# Nanobody design against an Enterobacterales RiboL-PSP-HEPN domain-containing protein

Target sequence: MGSVKSQMMEDEANEDMYEWIRGRASSDVEEGDDEWETLKIQYLNGSHVDYDDWDDVDYTEEIQWYSKEELAFPLFNKQMDEIRNSLTDNNSPIVLKMKFAYIVTLMESCLGDILIGTVFSDVYYLVNAMKKVPELSSTKLTLLEIHNSSDVVKKTVLMILGRVIYHKIDKVIDIYKNVLGEDTPESIKEKKENIKNIVMLRHDIVHRNGFDHAGKEIYITVEVYTKAVDDVVDFVQSMHEYAQWAKANYLFKDSEF

Starting nanobody sequence: EVQLVESGGGLVQAGGSLRLSCAASGFTVSTAIMTWYRQAPGKEREWVAAIAIDGRTKYADSVKGRFTISRDNSKNTVYLQMNSLKPEDTAVYYCNVHYKDSRGYYRTYWGQGTQVTVSS

Predicted structure:
Amino acid sequence: MGSVKSQMMEDEANEDMYEWIRGRASSDVEEGDDEWETLKIQYLNGSHVDYDDWDDVDYTEEIQWYSKEELAFPLFNKQMDEIRNSLTDNNSPIVLKMKFAYIVTLMESCLGDILIGTVFSDVYYLVNAMKKVPELSSTKLTLLEIHNSSDVVKKTVLMILGRVIYHKIDKVIDIYKNVLGEDTPESIKEKKENIKNIVMLRHDIVHRNGFDHAGKEIYITVEVYTKAVDDVVDFVQSMHEYAQWAKANYLFKDSEF
Amino acid sequence: EVQLVESGGGLVQAGGSLRLSCAASGFTVSTAIMTWYRQAPGKEREWVAAIAIDGRTKYADSVKGRFTISRDNSKNTVYLQMNSLKPEDTAVYYCNVHYKDSRGYYRTYWGQGTQVTVSS
């Protein structure tokens, strides 16, 4: 099961809008024509939403998947072992860059899965998320949206948390702190700058065609690759243990009432 | 090295009692949150009981009044006294620990589990 974030990316949403408009516009209408812009406005105002299709999209199974959040870290470890063991005697430089970039993708997926699983594990974390995560606390729902879905709050939380950018390490750490209601542990504070450097290198590989900000070609050695795998696993383990501690400690936080 | 070793499981008639033990090494049980979980075949793992660092205890509703968690700091061991056992208590019982080490790192460990079978 993939992250909701990867499937709700802005590029995917724009493609859906184009296809909806193209299916309704005359074949000779081009982007920017009055008919196209009218249809675009209709799409953005929700005219594309089919309430039967909306009702048929059931996030219950996806939410139930995240309720098993304890599986996120073991799955991540298995995937990172496969990445570590994928090295050969002759590693193509471009393939090493691609695999390096995927290390960060796997980290993002696991950090998202741990957080979302925690949020849906108990109403305490769900309420913390809605109160203290800015994207959630600023969200409004219309009466029609509430009427049309018996679980619109959880669906909305899932969609918004799925769109968080989990390689923005400082933000993700803040979200974890706010949701978990526990201070950030020293193990995470010690490791975060190295992880941010790994993410920066991935950014240059993906968005600067493998060249750094000075225009110099990036080379990923086997040593850099292996250290990145180990460092990312160590960081994600620390985030996992942070969430596990918070859940254990929560049993005693407000239970006197 | 941290280890948790569960013992005391077995076969018991409904209405009977068992005491599970979780012997800990590599950390001090009085500095940790110690928890019992159980998992029946084909079911998800279920929280049963916990004891806080300060000695407060909590229980799942399904076991309240029948089960008692306790610890013996001199033996570095946590116990689960299970009374009035029912067939639905049949599961593998796991000891779990969460503690914060001297470096500020959160640590989590699981035992291997001990089987409890309650016959009707």
């Amino acid at each position: 099961m993939g992250s909701v974030k990867s499937q709700m990316m802005e590029d995917e949403a724009n493609e859906d809008m184009y296809e909806w408009i193209r299916g309704r516009a005359s074949s000779d209408v081009e982007e920017g024509d009055d008919e196209w812009e009218t249809l675009k406005i209709q799409y953005l105002n929700g005219s594309h939403v089919d309430y039967d299709d909306w009702d048929d999209v059931d996030y219950t199974e996806e939410i139930q998947w995240y309720s098993k959040e304890e599986l996120a870290f073991p799955l991540f470890n298995k995937q990172m072992d496969e990445i570590r063991n994928s090295l050969t005697d002759n590693n193509s430089p471009i393939v090493l860059k691609m695999k390096f970039a995927y290390i960060v993708t796997l980290m993002e997926s696991c950090l998202g899965d741990i957080l979302i699983g925690t949020v849906f594990s108990d109403v305490y974390y769900l309420v913390n998320a809605m109160k203290k995560v800015p994207e959630l606390s600023s969200t409004k729902l219309t009466l029609l949206e509430i009427h049309n879905s018996s679980d619109v709050v959880k669906k909305t939380v899932l969609m918004i948390l799925g769109r968080v950018i989990y390689h923005k390490i400082d933000k993700v750490i803040d979200i974890y702190k706010n949701v978990l209601g526990e201070d950030t542990p020293e193990s995470i504070k010690e490791k975060k700058e190295n992880i941010k450097n790994i993410v920066m290198l991935r950014h240059d590989i993906v968005h600067r065609n493998g060249f750094d900000h000075a225009g110099k070609e990036i080379y990923i050695t086997v040593e850099v690759y292996t250290k990145a795998v180990d460092d990312v696993v160590d960081f994600v383990q620390s985030m996992h243990e942070y969430a596990q501690w918070a859940k254990a400690n929560y049993l005693f936080k407000d239970s006197e009432f | 090295e941290v280890q948790l070793v569960e013992s005391g499981g077995g076969l018991v008639q409904a209405g009977g009692s068992l005491r599970l033990s979780c012997a800990a090494s590599g950390f001090t049980v009085s500095t940790a949150i110690m928890t019992w979980y159980r998992q029946a075949p084909g079911k998800e793992r279920e929280w049963v009981a916990a004891i806080a660092i300060d000695g407060r205890t909590k229980y799942a509703d399904s076991v309240k009044g029948r089960f008692t968690i306790s610890r013996d700091n001199s033996k570095n061991t946590v116990y689960l006294q299970m009374n009035s056992l029912k067939p639905e208590d049949t599961a593998v019982y796991y000891c779990n620990v969460h503690y914060k080490d001297s470096r500020g790192y959160y640590r989590t460990y699981w035992g291997q589990g001990t089987q409890v079978t309650v016959s009707s």

The site on this RiboL-PSP-HEPN domain-containing protein centred on a helical stretch from E241 to F252, with a neighbouring patch around P185, E186 and S187. In the starting design, the nanobody's CDR2 gathered around target F252, I33 of CDR1 lay against target W245, A248 and N249, and CDR3 reached from the helix to the P185 patch. Framework residues W47 and E44 met target L251 and K68, respectively.

Residues are numbered sequentially along each chain, not by an antibody scheme, and all mutations are in the nanobody. Every structure and every gain, loss or tie described here was computed rather than measured.

## 1. G104→D/Y106→F

This mutant's affinity for the target was estimated to be higher than that of the starting design. In CDR3, G104 had only grazed target P185 and E186, whereas D104 formed a backbone-to-backbone hydrogen bond with E186, despite bringing two negative charges close together. F106 kept the tyrosine's packing against target P185, E241, Y242 and W245, so the hydroxyl seemed dispensable in this largely nonpolar setting.

Elsewhere, nanobody Y105 gained packing on target E186, and nanobody R56 lost its salt bridge to target E256. Neither mutation could be credited alone, and both were carried forward.

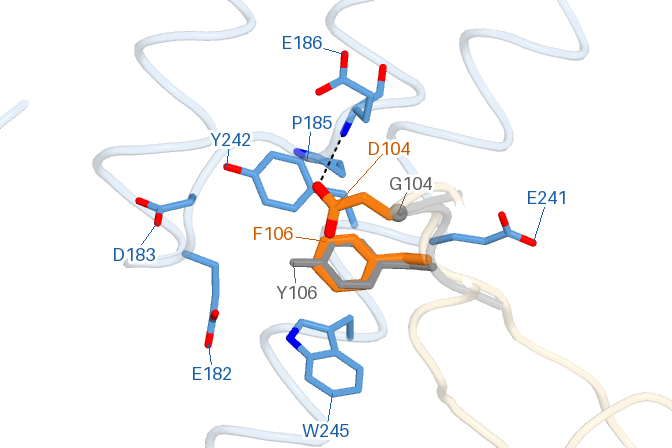
G104→D/Y106→F near target P185, E186, E241, Y242 and W245, with old side chains in gray, new ones in orange and target residues in blue. Only one of the repeated predictions is pictured each time, with dashes for its possible hydrogen bonds; some don't hold up in repeat predictions, and the text doesn't count them.

## 2. H98→F/D104→G

Introducing H98→F/D104→G brought a large decline in predicted binding from the best design so far. H98 in CDR3 had rested on target Q244 and A248, and D104 had made the backbone bond to E186. The mutant could not be placed reliably on the target, so its contacts were unknown. A bulkier, nonpolar ring may have fitted poorly against the helix, or glycine may have loosened the loop. Neither mutation was kept.

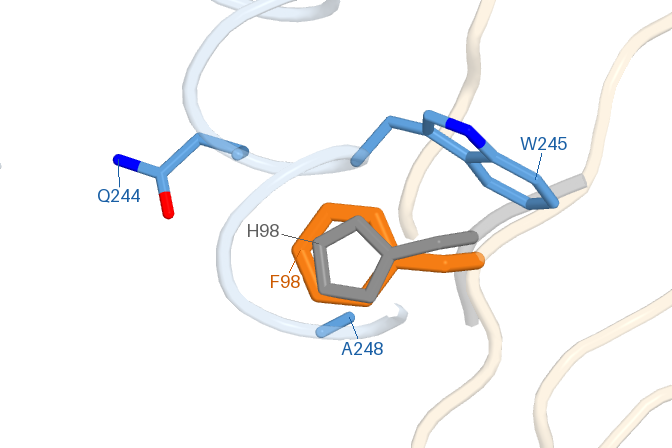
H98→F beside target Q244, W245 and A248.

## 3. T57→L/D104→S

In terms of predicted binding, T57→L/D104→S was a step backward from the best design so far. Position 57 in CDR2 only brushed target F252, whether threonine or leucine. S104 lost the aspartate's backbone hydrogen bond and made only glancing contact with target E186. Removing the like-charge pairing might have been expected to help, but aspartate perhaps supported a useful loop shape. The leucine's share was unresolved, and both mutations were dropped.

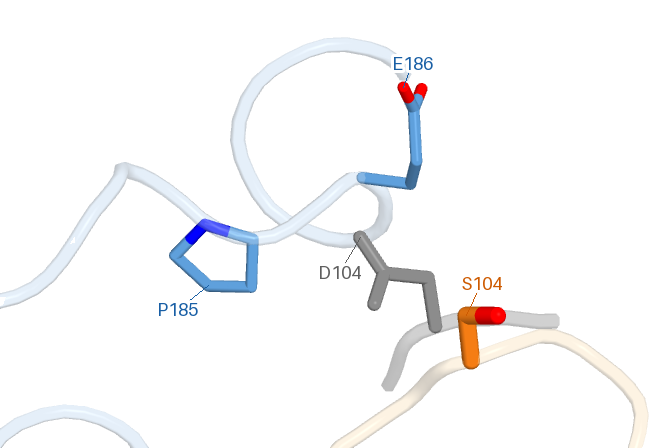
D104→S beside target P185 and E186.

## 4. A52→V

Computationally, the nanobody carrying A52→V bound far less favorably than the best design so far. The methyl group of A52 in CDR2 had packed against target F252, and with valine no dependable complex emerged. Valine branches at the β-carbon, right beside the backbone, and probably crowded the aromatic ring or the surrounding loop. Alanine stayed.

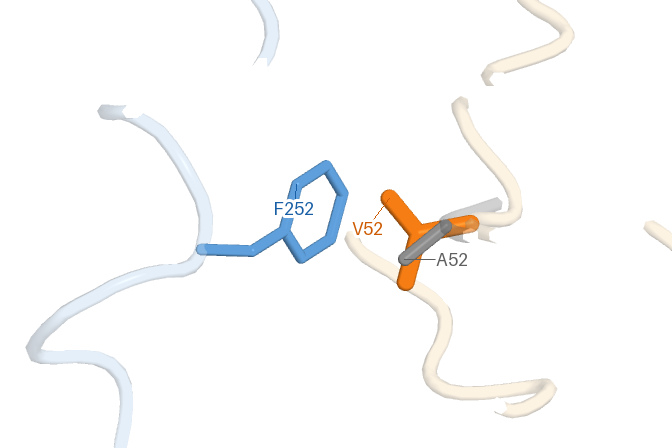
A52→V beside target F252.

## 5. Y105→L/F106→N

After Y105→L/F106→N, the modelled interface was plausibly much less stable than that of the best design so far. Y105 had packed on target E186, S187 and E190 and hydrogen-bonded to E190, while F106 had lain against P185, E241, Y242 and W245. The mutant's position on the target was uncertain. Leucine could not supply a side-chain hydrogen bond, and small, polar asparagine seemed a poor substitute for a ring among aromatic neighbours, though the two effects could not be separated. The pair was discarded.

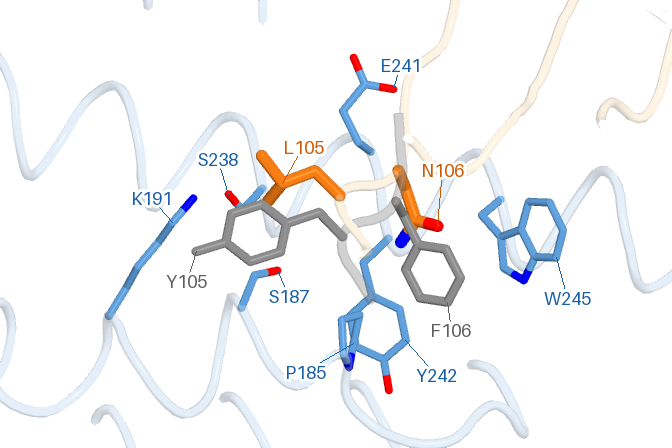
Y105→L/F106→N with target P185, S187, K191, E241, Y242 and W245.

## 6. A52→I/D104→S

For A52→I/D104→S, the model expected binding to fall steeply from the best design so far. A52 had contacted target F252 and D104 had bonded to E186, but the mutant settled into no trustworthy arrangement. Isoleucine is β-branched like valine, so the same crowding may have applied, with an unknown contribution from the serine. Neither mutation was retained.

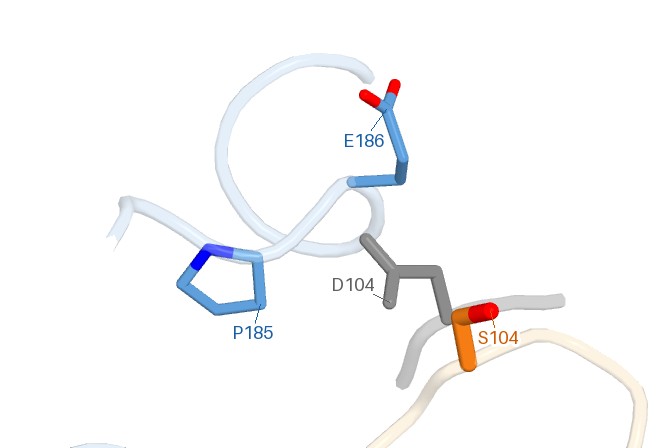
D104→S next to target P185 and E186.

## 7. A52→N

The A52→N mutant's affinity was estimated to be close to that of the best design so far. N52 packed on target F252 as alanine had, although the backbone bond between nanobody D104 and target E186 disappeared. Asparagine is larger than alanine but unbranched at the β-carbon, which suggested that shape mattered more than size alone in the valine and isoleucine mutants. With no predicted gain, A52 remained.

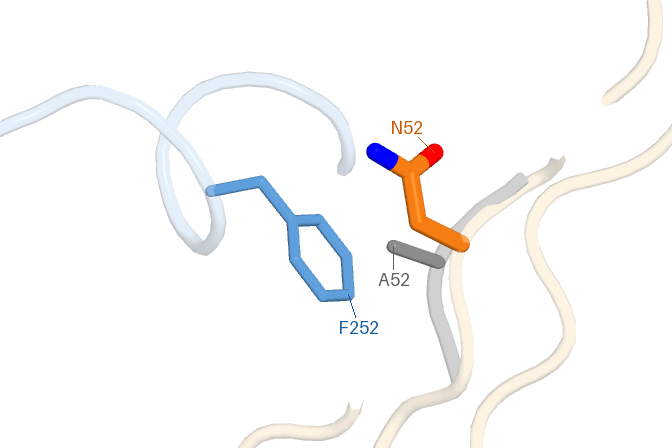
A52→N beside target F252.

## 8. A50→V

Introducing A50→V produced a large drop in predicted binding relative to the best design so far. A50 in CDR2 had packed on target F252, and valine reached both F252 and L251. Nanobody K58 gained a hydrogen bond to the backbone of L251, but framework W47 lost its packing on that residue. The added bulk may have wedged L251 away from the tryptophan, a loss the new contacts apparently did not repay. The mutation was set aside.

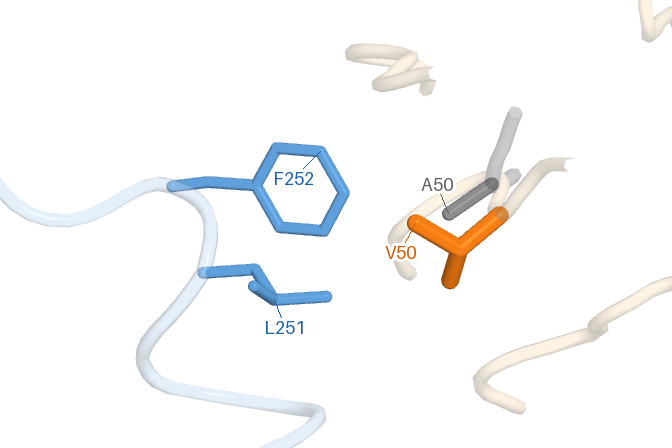
A50→V beside target L251 and F252.

## 9. A50→I/K58→S

In terms of predicted binding, A50→I/K58→S was a major step backward from the best design so far. Both CDR2 residues had packed on target F252, and the mutant yielded no reliable binding geometry. Isoleucine probably overfilled position 50, as valine seemed to, while serine lacked the long lysine chain that had lain against the ring. Either could have been responsible, and neither was kept.

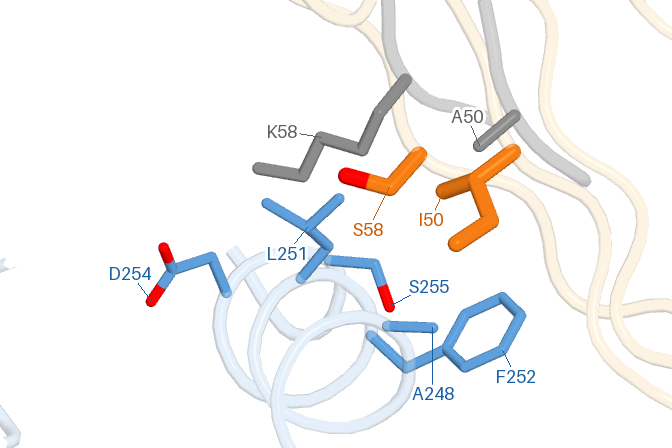
A50→I/K58→S with target A248, L251, F252, D254 and S255.

## 10. K58→R/Y105→S

Computationally, the nanobody carrying K58→R/Y105→S bound more favorably than the best design so far. R58 preserved the lysine's packing on target F252 and added a hydrogen bond to the backbone of L251, as suits a long side chain tipped with hydrogen-bond donors. S105 gave up the tyrosine's contacts with target E186 and E190 and hydrogen-bonded to S187.

Nearby, the backbone bond of nanobody D104 moved from target E186 to S187, and nanobody R103 lost a salt bridge to target E190. A large ring was evidently not required at 105, although the gain could not be assigned to either mutation. Both were carried forward.

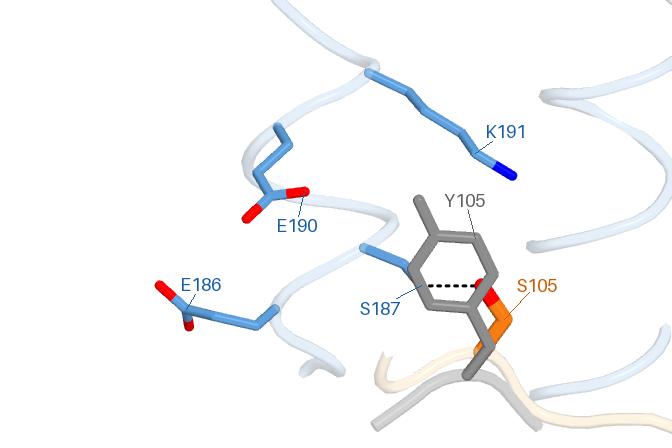
Y105→S with target E186, S187, E190 and K191.

## 11. H98→N

After H98→N, the modelled interface was plausibly more stable than that of the best design so far. Asparagine packed on target Q244, W245 and A248, just as histidine had in the preceding design. Nanobody T108 gained packing on target E241 and Q244, while D104 lost its backbone bond to target S187. The smaller polar side chain may have let CDR3 settle closer to the helix, consistent with the poor showing of the mutant containing phenylalanine here. N98 was carried forward.

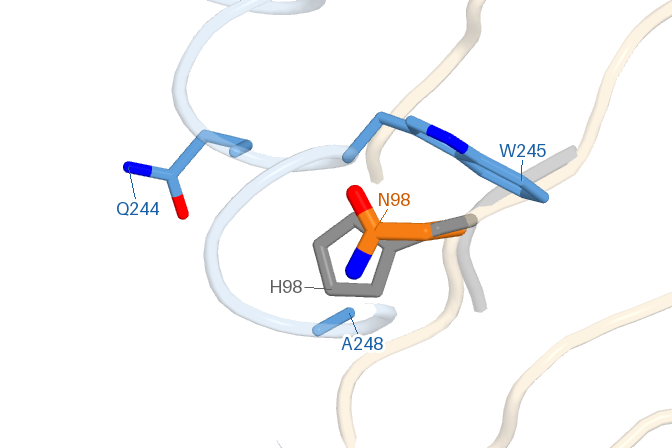
H98→N beside target Q244, W245 and A248.

## 12. R56→V/K100→L

For R56→V/K100→L, the model expected binding to fall below that of the best design so far. R56 in CDR2 had both packed on target F252 and hydrogen-bonded to its backbone, whereas the short valine scarcely reached it. Position 100 in CDR3 only skimmed target W245 before and after. Losing the arginine was the likelier cause, though it was not tested alone. Both mutations were dropped.

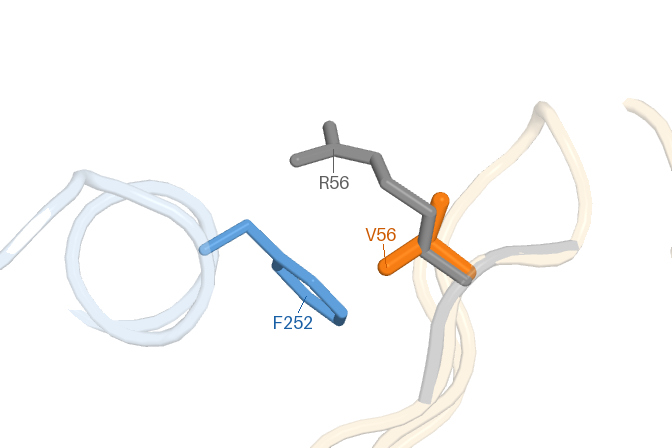
R56→V beside target F252.

## 13. I33→R/D104→S

The I33→R/D104→S mutant's affinity was estimated to be far lower than that of the best design so far. I33 in CDR1 had packed on target W245, A248 and N249, while D104 by now only brushed P185, E186 and S187. No convincing complex was obtained. A long, charged arginine probably suited the largely nonpolar helix face poorly, but the serine could not be ruled out. The pair was not retained.

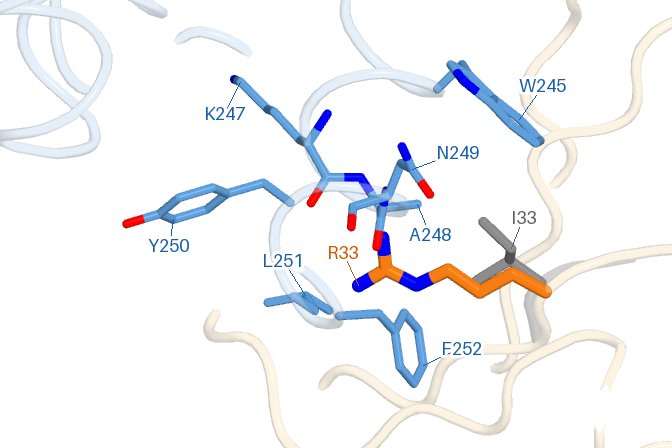
I33→R laid onto the earlier design's pose, near target W245, A248, N249, L251 and F252.

## 14. I53→P

Introducing I53→P gave no appreciable shift in predicted binding from the best design so far. I53 in CDR2 had only grazed target W245, and proline made no consistent contact with the target. The position seemed peripheral, and the loop apparently tolerated proline's restricted backbone. Isoleucine stayed.

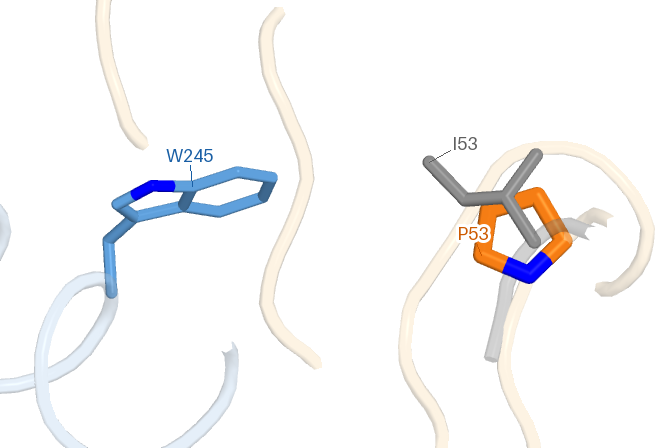
I53→P near target W245.

## 15. F106→W

In terms of predicted binding, F106→W was a long step backward from the best design so far. Tryptophan still packed on target P185, E241 and W245 but lost the phenylalanine's contact with Y242. Since tyrosine had also reached Y242, the pocket seemed shaped for a single six-membered ring, with the larger indole unable to seat as well. F106 remained.

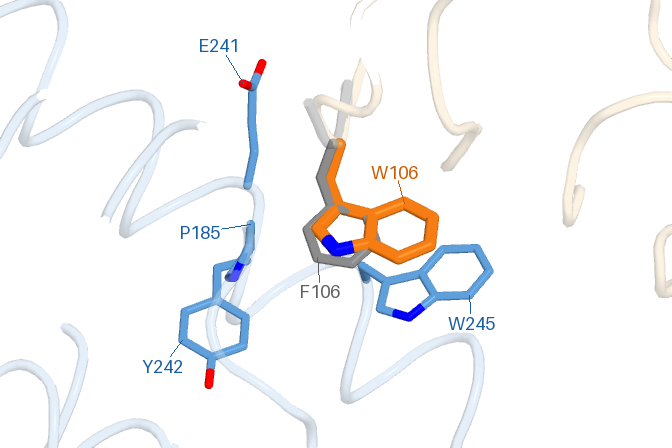
F106→W with target P185, E241, Y242 and W245.

## Final design and what the target favored

The best design overall was mutant 11, which carried K58→R/H98→N/G104→D/Y105→S/Y106→F and was predicted to bind far better than the starting nanobody.

Final sequence: EVQLVESGGGLVQAGGSLRLSCAASGFTVSTAIMTWYRQAPGKEREWVAAIAIDGRTRYADSVKGRFTISRDNSKNTVYLQMNSLKPEDTAVYYCNVNYKDSRDSFRTYWGQGTQVTVSS

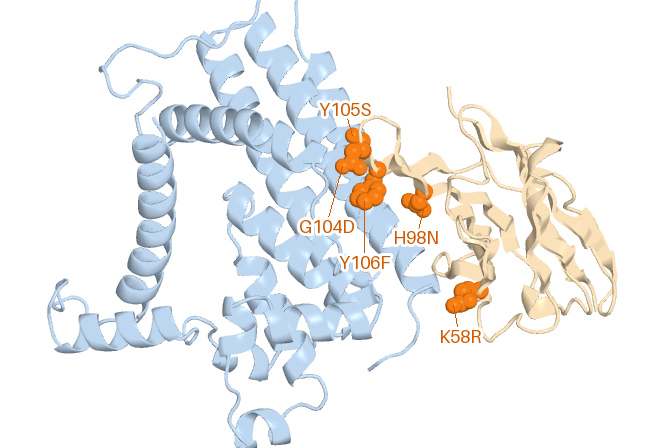
The whole final complex, with the target in pale blue, the nanobody in pale orange and side chains that differ from the start as orange spheres.

The final interface was modelled with confidence. Around target L251 and F252, the predictions favored keeping nanobody W47, small alanines at 50 and 52, and long arginines at 56 and 58. Both arginines packed on F252, with R56 also bonding to its backbone and R58 forming a salt bridge to target D254.

Along the helix, they favored nonpolar I33, compact polar N98 and a single aromatic ring at 106, against target P185, Y242 and W245. Nanobody R107 and T108 engaged target E241, and S105 hydrogen-bonded to target S187. Aspartate at 104 was the safer choice, though it ended with little direct contact and was never varied alone.

The predictions argued against β-branched residues at 50 or 52 and tryptophan at 106. Less certainly, because they came from paired mutations, they also disfavored arginine at 33, phenylalanine at 98, asparagine at 106 and short side chains at 56 or 58.